Substitutions in a minibinder against the YeeJ Big-1 domain

The target was the Big-1 domain of the inverse autotransporter adhesin YeeJ from Escherichia coli O157:H7.

Target sequence: EISLAASKDPVIANNNDLTTLTATVADTEGNAIANSEVTFTLPEDVRANFTLGDGGKVVTDTEGKAKVTLKGTKAGAHTVTASMAGGKSEQLVVNFI

Starting binder sequence: NNSSSSFEKLKEITLDNGTIISIYYSENKQQKRASLVFKNAKKIDKDIIDKYVDEWVKYIKELKGDPSPPEIEYSDDGYVIVYMELQ

The predicted pose of the binder on its target:
Amino acid sequence: EISLAASKDPVIANNNDLTTLTATVADTEGNAIANSEVTFTLPEDVRANFTLGDGGKVVTDTEGKAKVTLKGTKAGAHTVTASMAGGKSEQLVVNFI
Amino acid sequence: NNSSSSFEKLKEITLDNGTIISIYYSENKQQKRASLVFKNAKKIDKDIIDKYVDEWVKYIKELKGDPSPPEIEYSDDGYVIVYMELQ
């Protein structure tokens, strides 16, 4: 199980204002899954307009949380995908103004 | 999934000095949020910003329910954004 949230929404599309994306990873019983790599991506056609901290790849902590920052220059609704080995993924729309 | 989400401009005005004030409502599976956005706000006093915040927080309260205490962020590029979480 994976969930995905942003610390703030909307974000200013000025390539300076940051939101923090948090993926929370747990097993089917709700137990946190630590030390597992999560990859954050944006759609290929807008990828050059956005910057993910740590190259968009971080491992989960002892609470099952993986966090990266996001900023960008393109206004509009943009879908972020957080994915893991084994085919688990989750999506979140982040709105840039 | 969170792709089933919304982001809606509820109201917008433009002041005589060119400042644009908008209020948005957004929600996804995880969170319901409202935000008040001032664009081109470097020319207006903080007291005026605070008056609009107070008025439009009441507006969102009547329309969407009690918000969390507003968190106000100021930017160097003339934005002021007020963030609110909803139940």

All structures and binding effects described here were computed, and none was measured.

Round 1 made the substitutions S75→P/D76→G in a binder loop, where S75 had only grazed target I12 and D76 had no lasting contact. Predicted affinity increased, and this design became the running best. P75 lay against target I12 and D17, and its backbone hydrogen-bonded to target N14 and N16, while G76 brushed N14. Proline restricts the backbone and glycine permits unusual turns, so together they may have shaped the loop to fit.

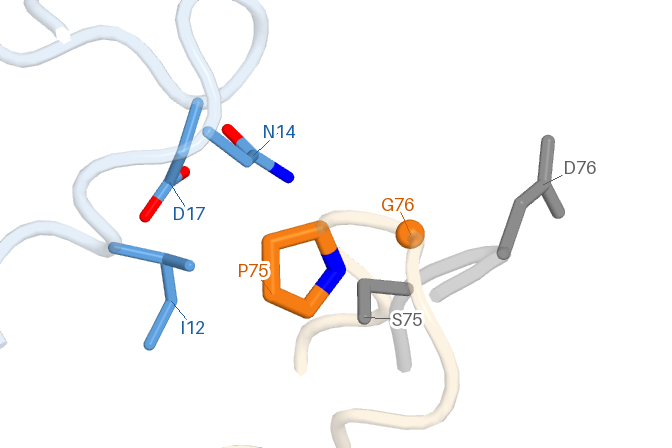
Binder S75→P/D76→G near target I12, N14 and D17, with old side chains gray, new ones orange and target residues blue. These views use one predicted model apiece and draw its polar contacts as dashes; the discussion ignores those that don't recur across predictions.

Round 2 tried F7→T/P75→S. Binder F7, on the first strand, had rested against target P10, N95 and I97, and P75 had held its new loop contacts. The variant was a poorer predicted binder and was dropped. T7 met target V93 instead, and S75 kept only a faint contact with target I12. Both substitutions removed nonpolar surface, and either could account for the loss.

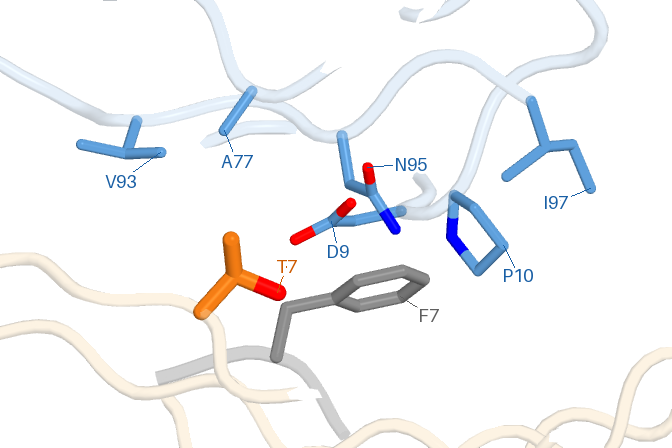
Binder F7→T with target D9, P10, A77, V93, N95 and I97.

Round 3 combined N2→S/P75→T. Binder N2, in the N-terminal tail, had touched target Q91 and hydrogen-bonded to its backbone, while P75 had sat against target I12 and D17. Predicted affinity decreased sharply. S2 had no stable partner, and T75 only skimmed the target loop. Losing the backbone hydrogen bonds at position 75 probably contributed, although the tail changed too.

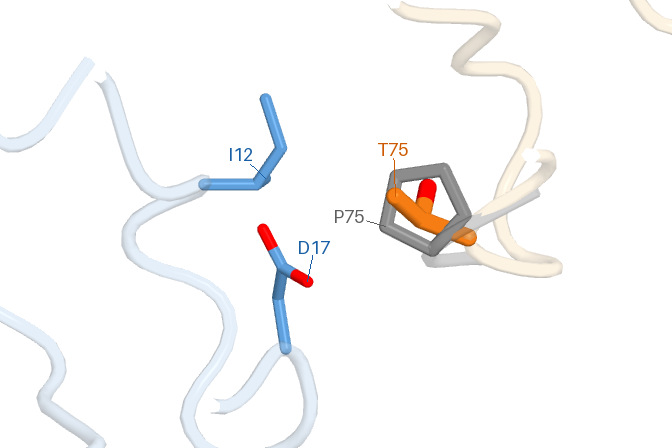
Binder P75→T beside target I12 and D17.

Round 4 introduced R33→Y/Y79→V on the third and fifth strands. Binder R33 had hydrogen-bonded to the backbone of target A6 and S7 and lain along K8, and Y79 had covered target I12. The calculation strongly disfavored the pair. Y33 contacted target S7, K8 and D9 but kept only the hydrogen bond to A6. V79 still reached target I12, though binder I81 no longer did. Arginine can donate several hydrogen bonds, which may suit this exposed backbone better than a single hydroxyl.

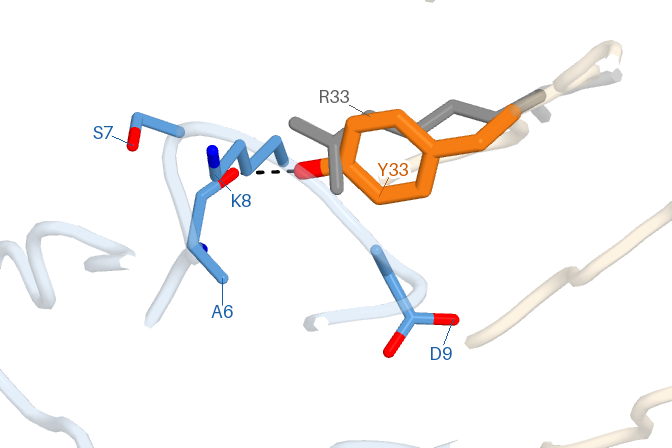
Binder R33→Y alongside target A6, S7, K8 and D9.

Round 5 tested F7→S/Y79→W, replacing the binder ring that met target P10, N95 and I97 and the one that met target I12. The result was a much poorer predicted binder. W79 reached both I12 and I97 on the target, but binder S7 made only glancing contacts. Since the tryptophan added contact, the missing phenylalanine seemed the likelier cause.

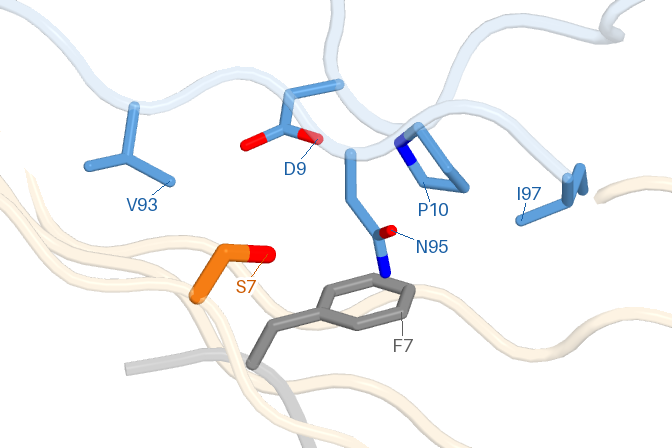
Binder F7→S with target D9, P10, V93, N95 and I97.

Round 6 made S5→F/G76→L at two binder loop positions that had lightly touched target V93 and N14, respectively. Predicted affinity decreased greatly. F5 settled against target V93 and L76 against target N16, but binder N2 lost its hydrogen bond to target Q91, and binder R33 left target K8. Leucine may have strained a turn suited to glycine, or the added bulk may have disturbed contacts elsewhere.

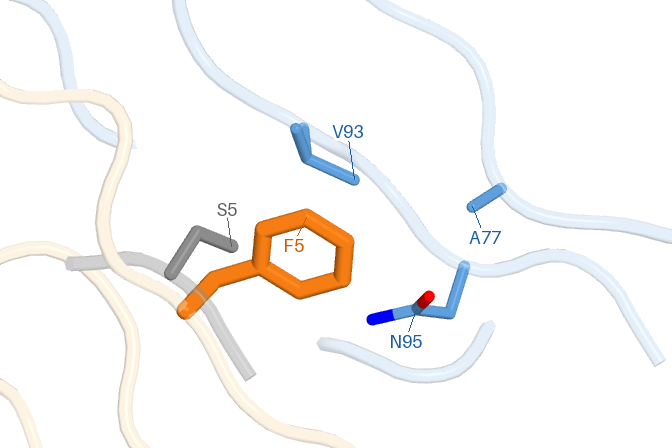
Binder S5→F near target A77, V93 and N95.

Round 7 paired N2→S/Q30→H. Binder N2 had bonded to the backbone of target Q91, and loop residue Q30 had grazed target S3 and L4. The calculation disfavored this design. S2 hydrogen-bonded to target E90, H30 brushed only target L4, and binder I81 lost contact with target I12. These modest exchanges did not clearly explain the result.

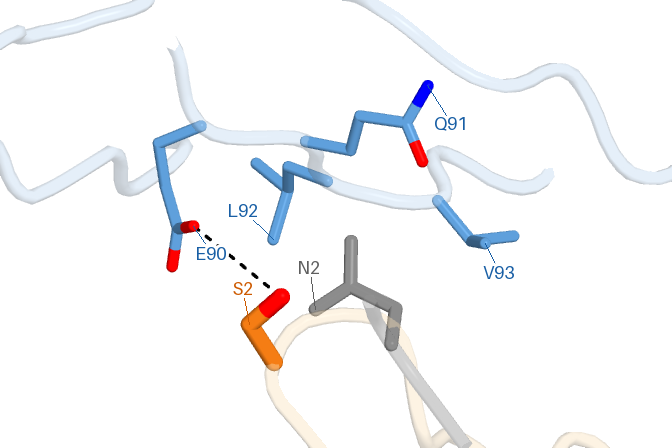
Binder N2→S near target E90, Q91, L92 and V93.

Round 8 tried S26→T/Y79→F. Binder S26, on the second strand, had hydrogen-bonded to target D9, and Y79 had leaned on target I12. Predicted affinity was essentially unchanged, so the round 1 design remained the running best. T26 touched D9 without the hydrogen bond, and F79 still met I12, suggesting that the tyrosine hydroxyl mattered little.

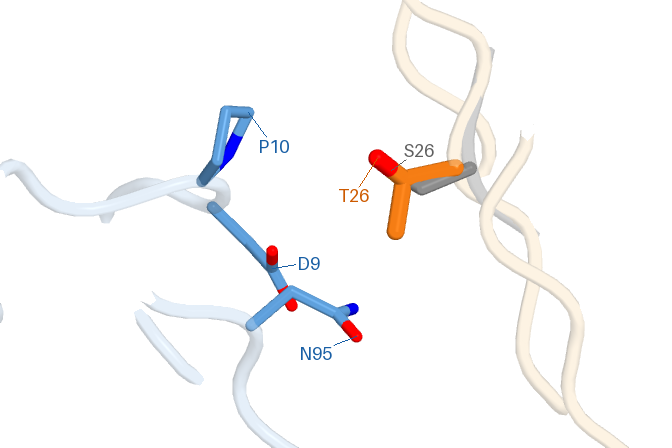
Binder S26→T with target D9, P10 and N95.

Round 9 made S26→T/I81→A, again altering the serine bonded to target D9, now with a fifth-strand isoleucine that had contacted target I12. This was a better predicted binder and became the running best. T26 rested against D9, while A81 had no persistent contact. The contacts alone did not explain the gain. Because S26→T had brought no net benefit in round 8, the smaller residue at 81 may have relieved crowding, but it was never tested alone.

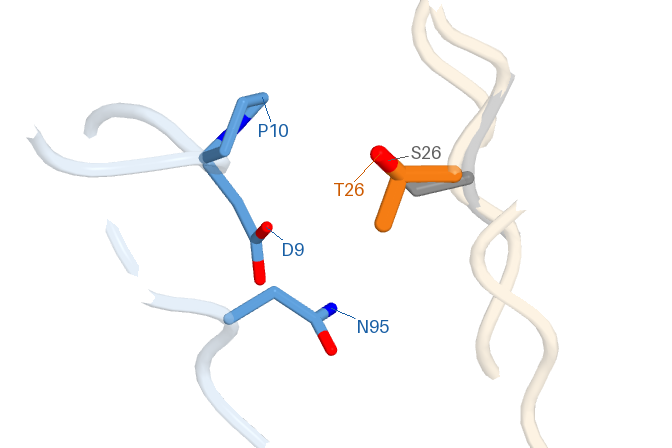
Binder S26→T beside target D9, P10 and N95.

Round 10 applied F7→V/P75→D to that design. Binder F7 had spanned target P10, N95 and I97, and P75 had adjoined target I12 and D17. The pair was heavily disfavored by the calculation. The binder shifted on the target, with V7 meeting the target's G76 and N95, D75 making no lasting contact, and binder R33 losing its hydrogen bonds to the target backbone. Repulsion between the new aspartate and target D17 may have compounded the loss of the aromatic ring.

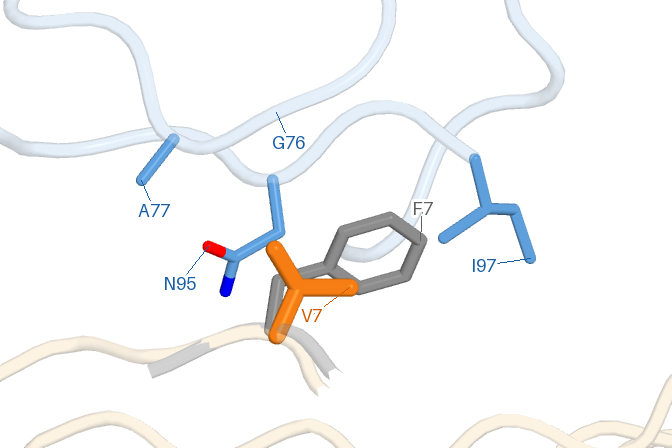
Binder F7→V near target G76, A77, N95 and I97, with the old binder laid onto the new pose.

Round 11 introduced S3→V/K64→F in the binder's tail and helix, where neither residue had steadily touched the target. Predicted affinity stayed about level, and the pair was not kept. V3 lay against target Q91, L92 and V93, while F64 made no contact. Binder V37 lost its contact with target I97, which may have offset what the tail gained.

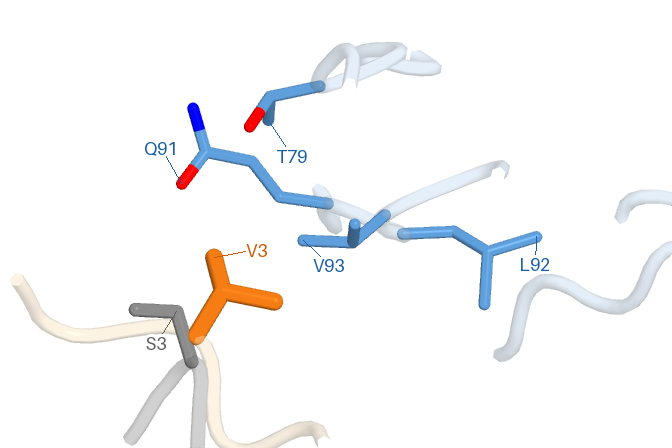
Binder S3→V with target T79, Q91, L92 and V93.

Round 12 made P75→S/G76→D, restoring the starting loop. Binder P75 had engaged target I12, N14, N16 and D17, and G76 had brushed the two asparagines. Predicted affinity decreased. S75 only skimmed those asparagines, D76 had no regular partner, and binder D77 no longer nestled against target N14. This mirrored round 1 and supported the idea that the proline and glycine positioned the loop.

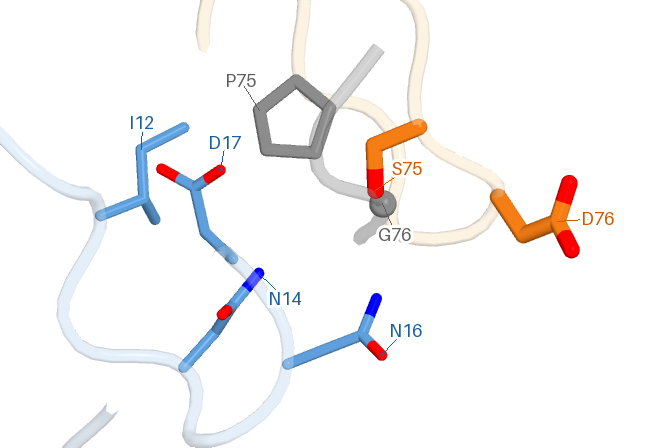
Binder P75→S/G76→D near target I12, N14, N16 and D17.

Round 13 tested R33→E/P75→H. Binder R33 had bonded to the backbone of target A6 and S7, and the P75 backbone to target N14 and N16. The variant was a far poorer predicted binder. In a shifted pose, E33 merely grazed target D9 and P10, and binder F7 left target P10 and I97. H75 still met target I12 and D17, but without the hydrogen bonds. Glutamate cannot donate to backbone carbonyls as arginine does, and it may also have been repelled by target D9.

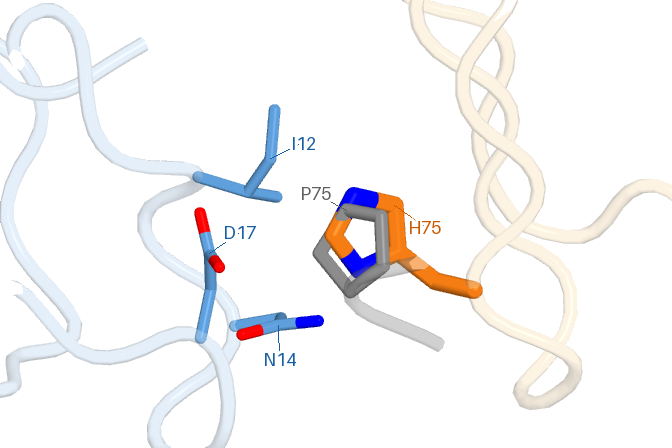
Binder P75→H beside target I12, N14 and D17.

Round 14 combined F7→S/D66→V. Binder F7 had covered target P10, N95 and I97, whereas loop residue D66 had no stable contact. Predicted affinity decreased steeply. Binder S7 kept only target N95, adding a backbone hydrogen bond to it, and V66 stayed out of contact. Binder T26 and R33 also lost interactions, suggesting that the phenylalanine helped seat the neighboring strands.

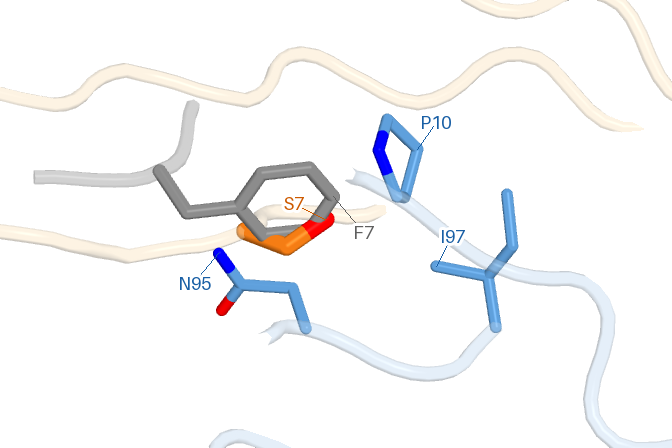
Binder F7→S with target P10, N95 and I97.

Round 15 tried F7→A/Y83→R. Binder F7 had occupied the same patch, while Y83, on the fifth strand, had lain against target K8 and D9 and hydrogen-bonded to the P10 backbone. The calculation disfavored the design by a wide margin. R83 kept that bond and formed a salt bridge with target D17, but placed its positive charge near target K8. A7, like serine before it, held only target N95. Lost nonpolar contact and charge repulsion probably outweighed the salt bridge.

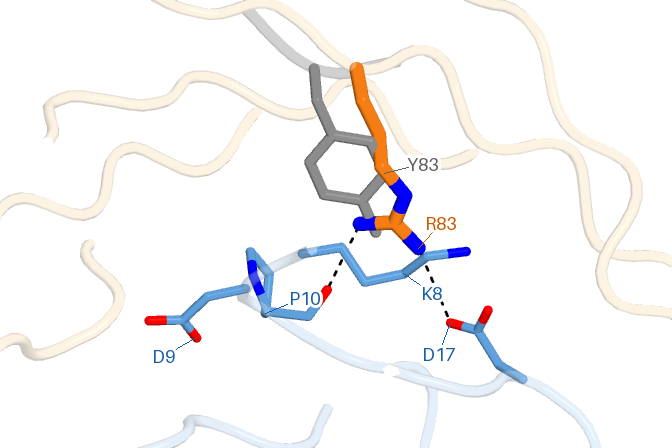
Binder Y83→R among target K8, D9, P10 and D17.

Round 16 made W56→F/P75→T. Binder W56, in the helix, had no sustained target contact, while P75 had fitted against the target loop from I12 to D17. This was a poorer predicted binder. T75 retained contact with target D17 and a backbone hydrogen bond to N16, but lost those with I12 and N14. Threonine thus seemed only a partial replacement for proline, although F56, still outside the interface, could have affected the fold.

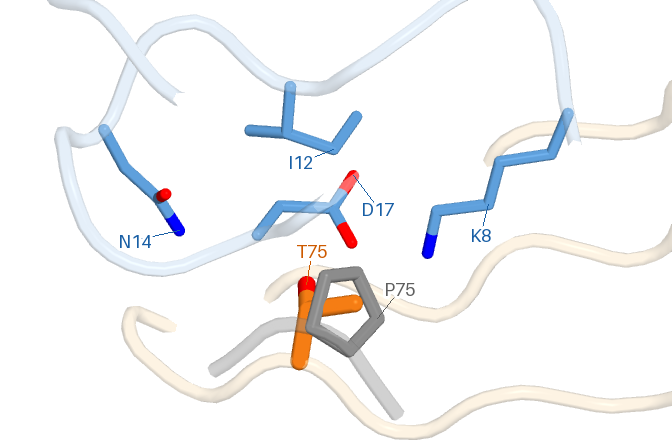
Binder P75→T with target K8, I12, N14 and D17.

Round 17 introduced D50→L/K64→F at two binder helix positions with no regular target contact. Predicted affinity increased slightly, and the design became the running best. Neither new side chain engaged the target, though binder N28 gained contact with target L92. That contact had also appeared in discarded variants, so it did not explain the small gain, which was presumably indirect.

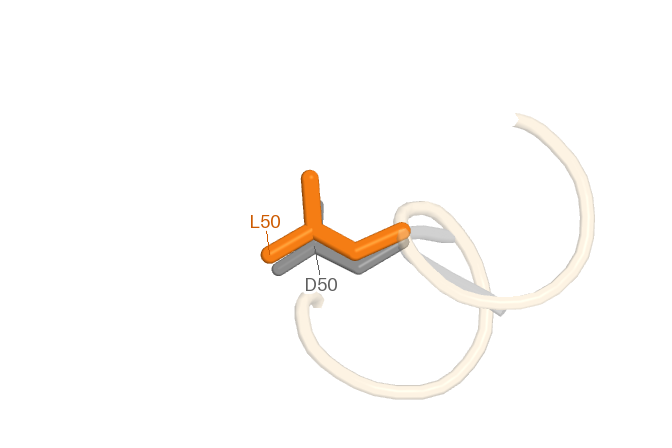
Binder D50→L, with no target residue close enough to be drawn.

The round 17 design was the best overall and a far better predicted binder than the start, with a confidently modelled interface. It carried S26→T/D50→L/K64→F/S75→P/D76→G/I81→A.

Final binder sequence: NNSSSSFEKLKEITLDNGTIISIYYTENKQQKRASLVFKNAKKIDKDIILKYVDEWVKYIKELFGDPSPPEIEYPGDGYVAVYMELQ

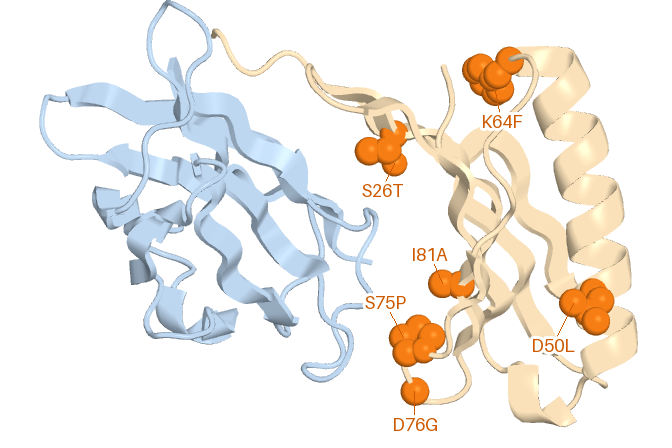
The final complex, with the target pale blue, the binder pale orange and side chains that differ from the start as orange spheres.

For this target, the predictions favored three main binder features, each inferred from paired substitutions. The first was phenylalanine at 7, broad enough to span target P10, N95 and I97. The second was proline at 75 followed by glycine, covering target I12 and presenting backbone to N14 and N16. The third was arginine at 33, donating hydrogen bonds to the backbone of target A6 and S7.

Around these, the favored design kept binder Y83 against target K8, D9 and P10, and salt bridges from binder E73 to target K8 and binder K29 to target E90. Tyrosine or phenylalanine at binder 79 appeared to serve against target I12, and threonine at 26 was favored together with a small residue at 81. The predictions argued against small side chains at binder 7, any tested replacement of the proline or glycine, and new charges near like charges on the target, such as acids at 33 or 75 or arginine at 83. Extra nonpolar contact from the binder's tail brought no evident predicted benefit.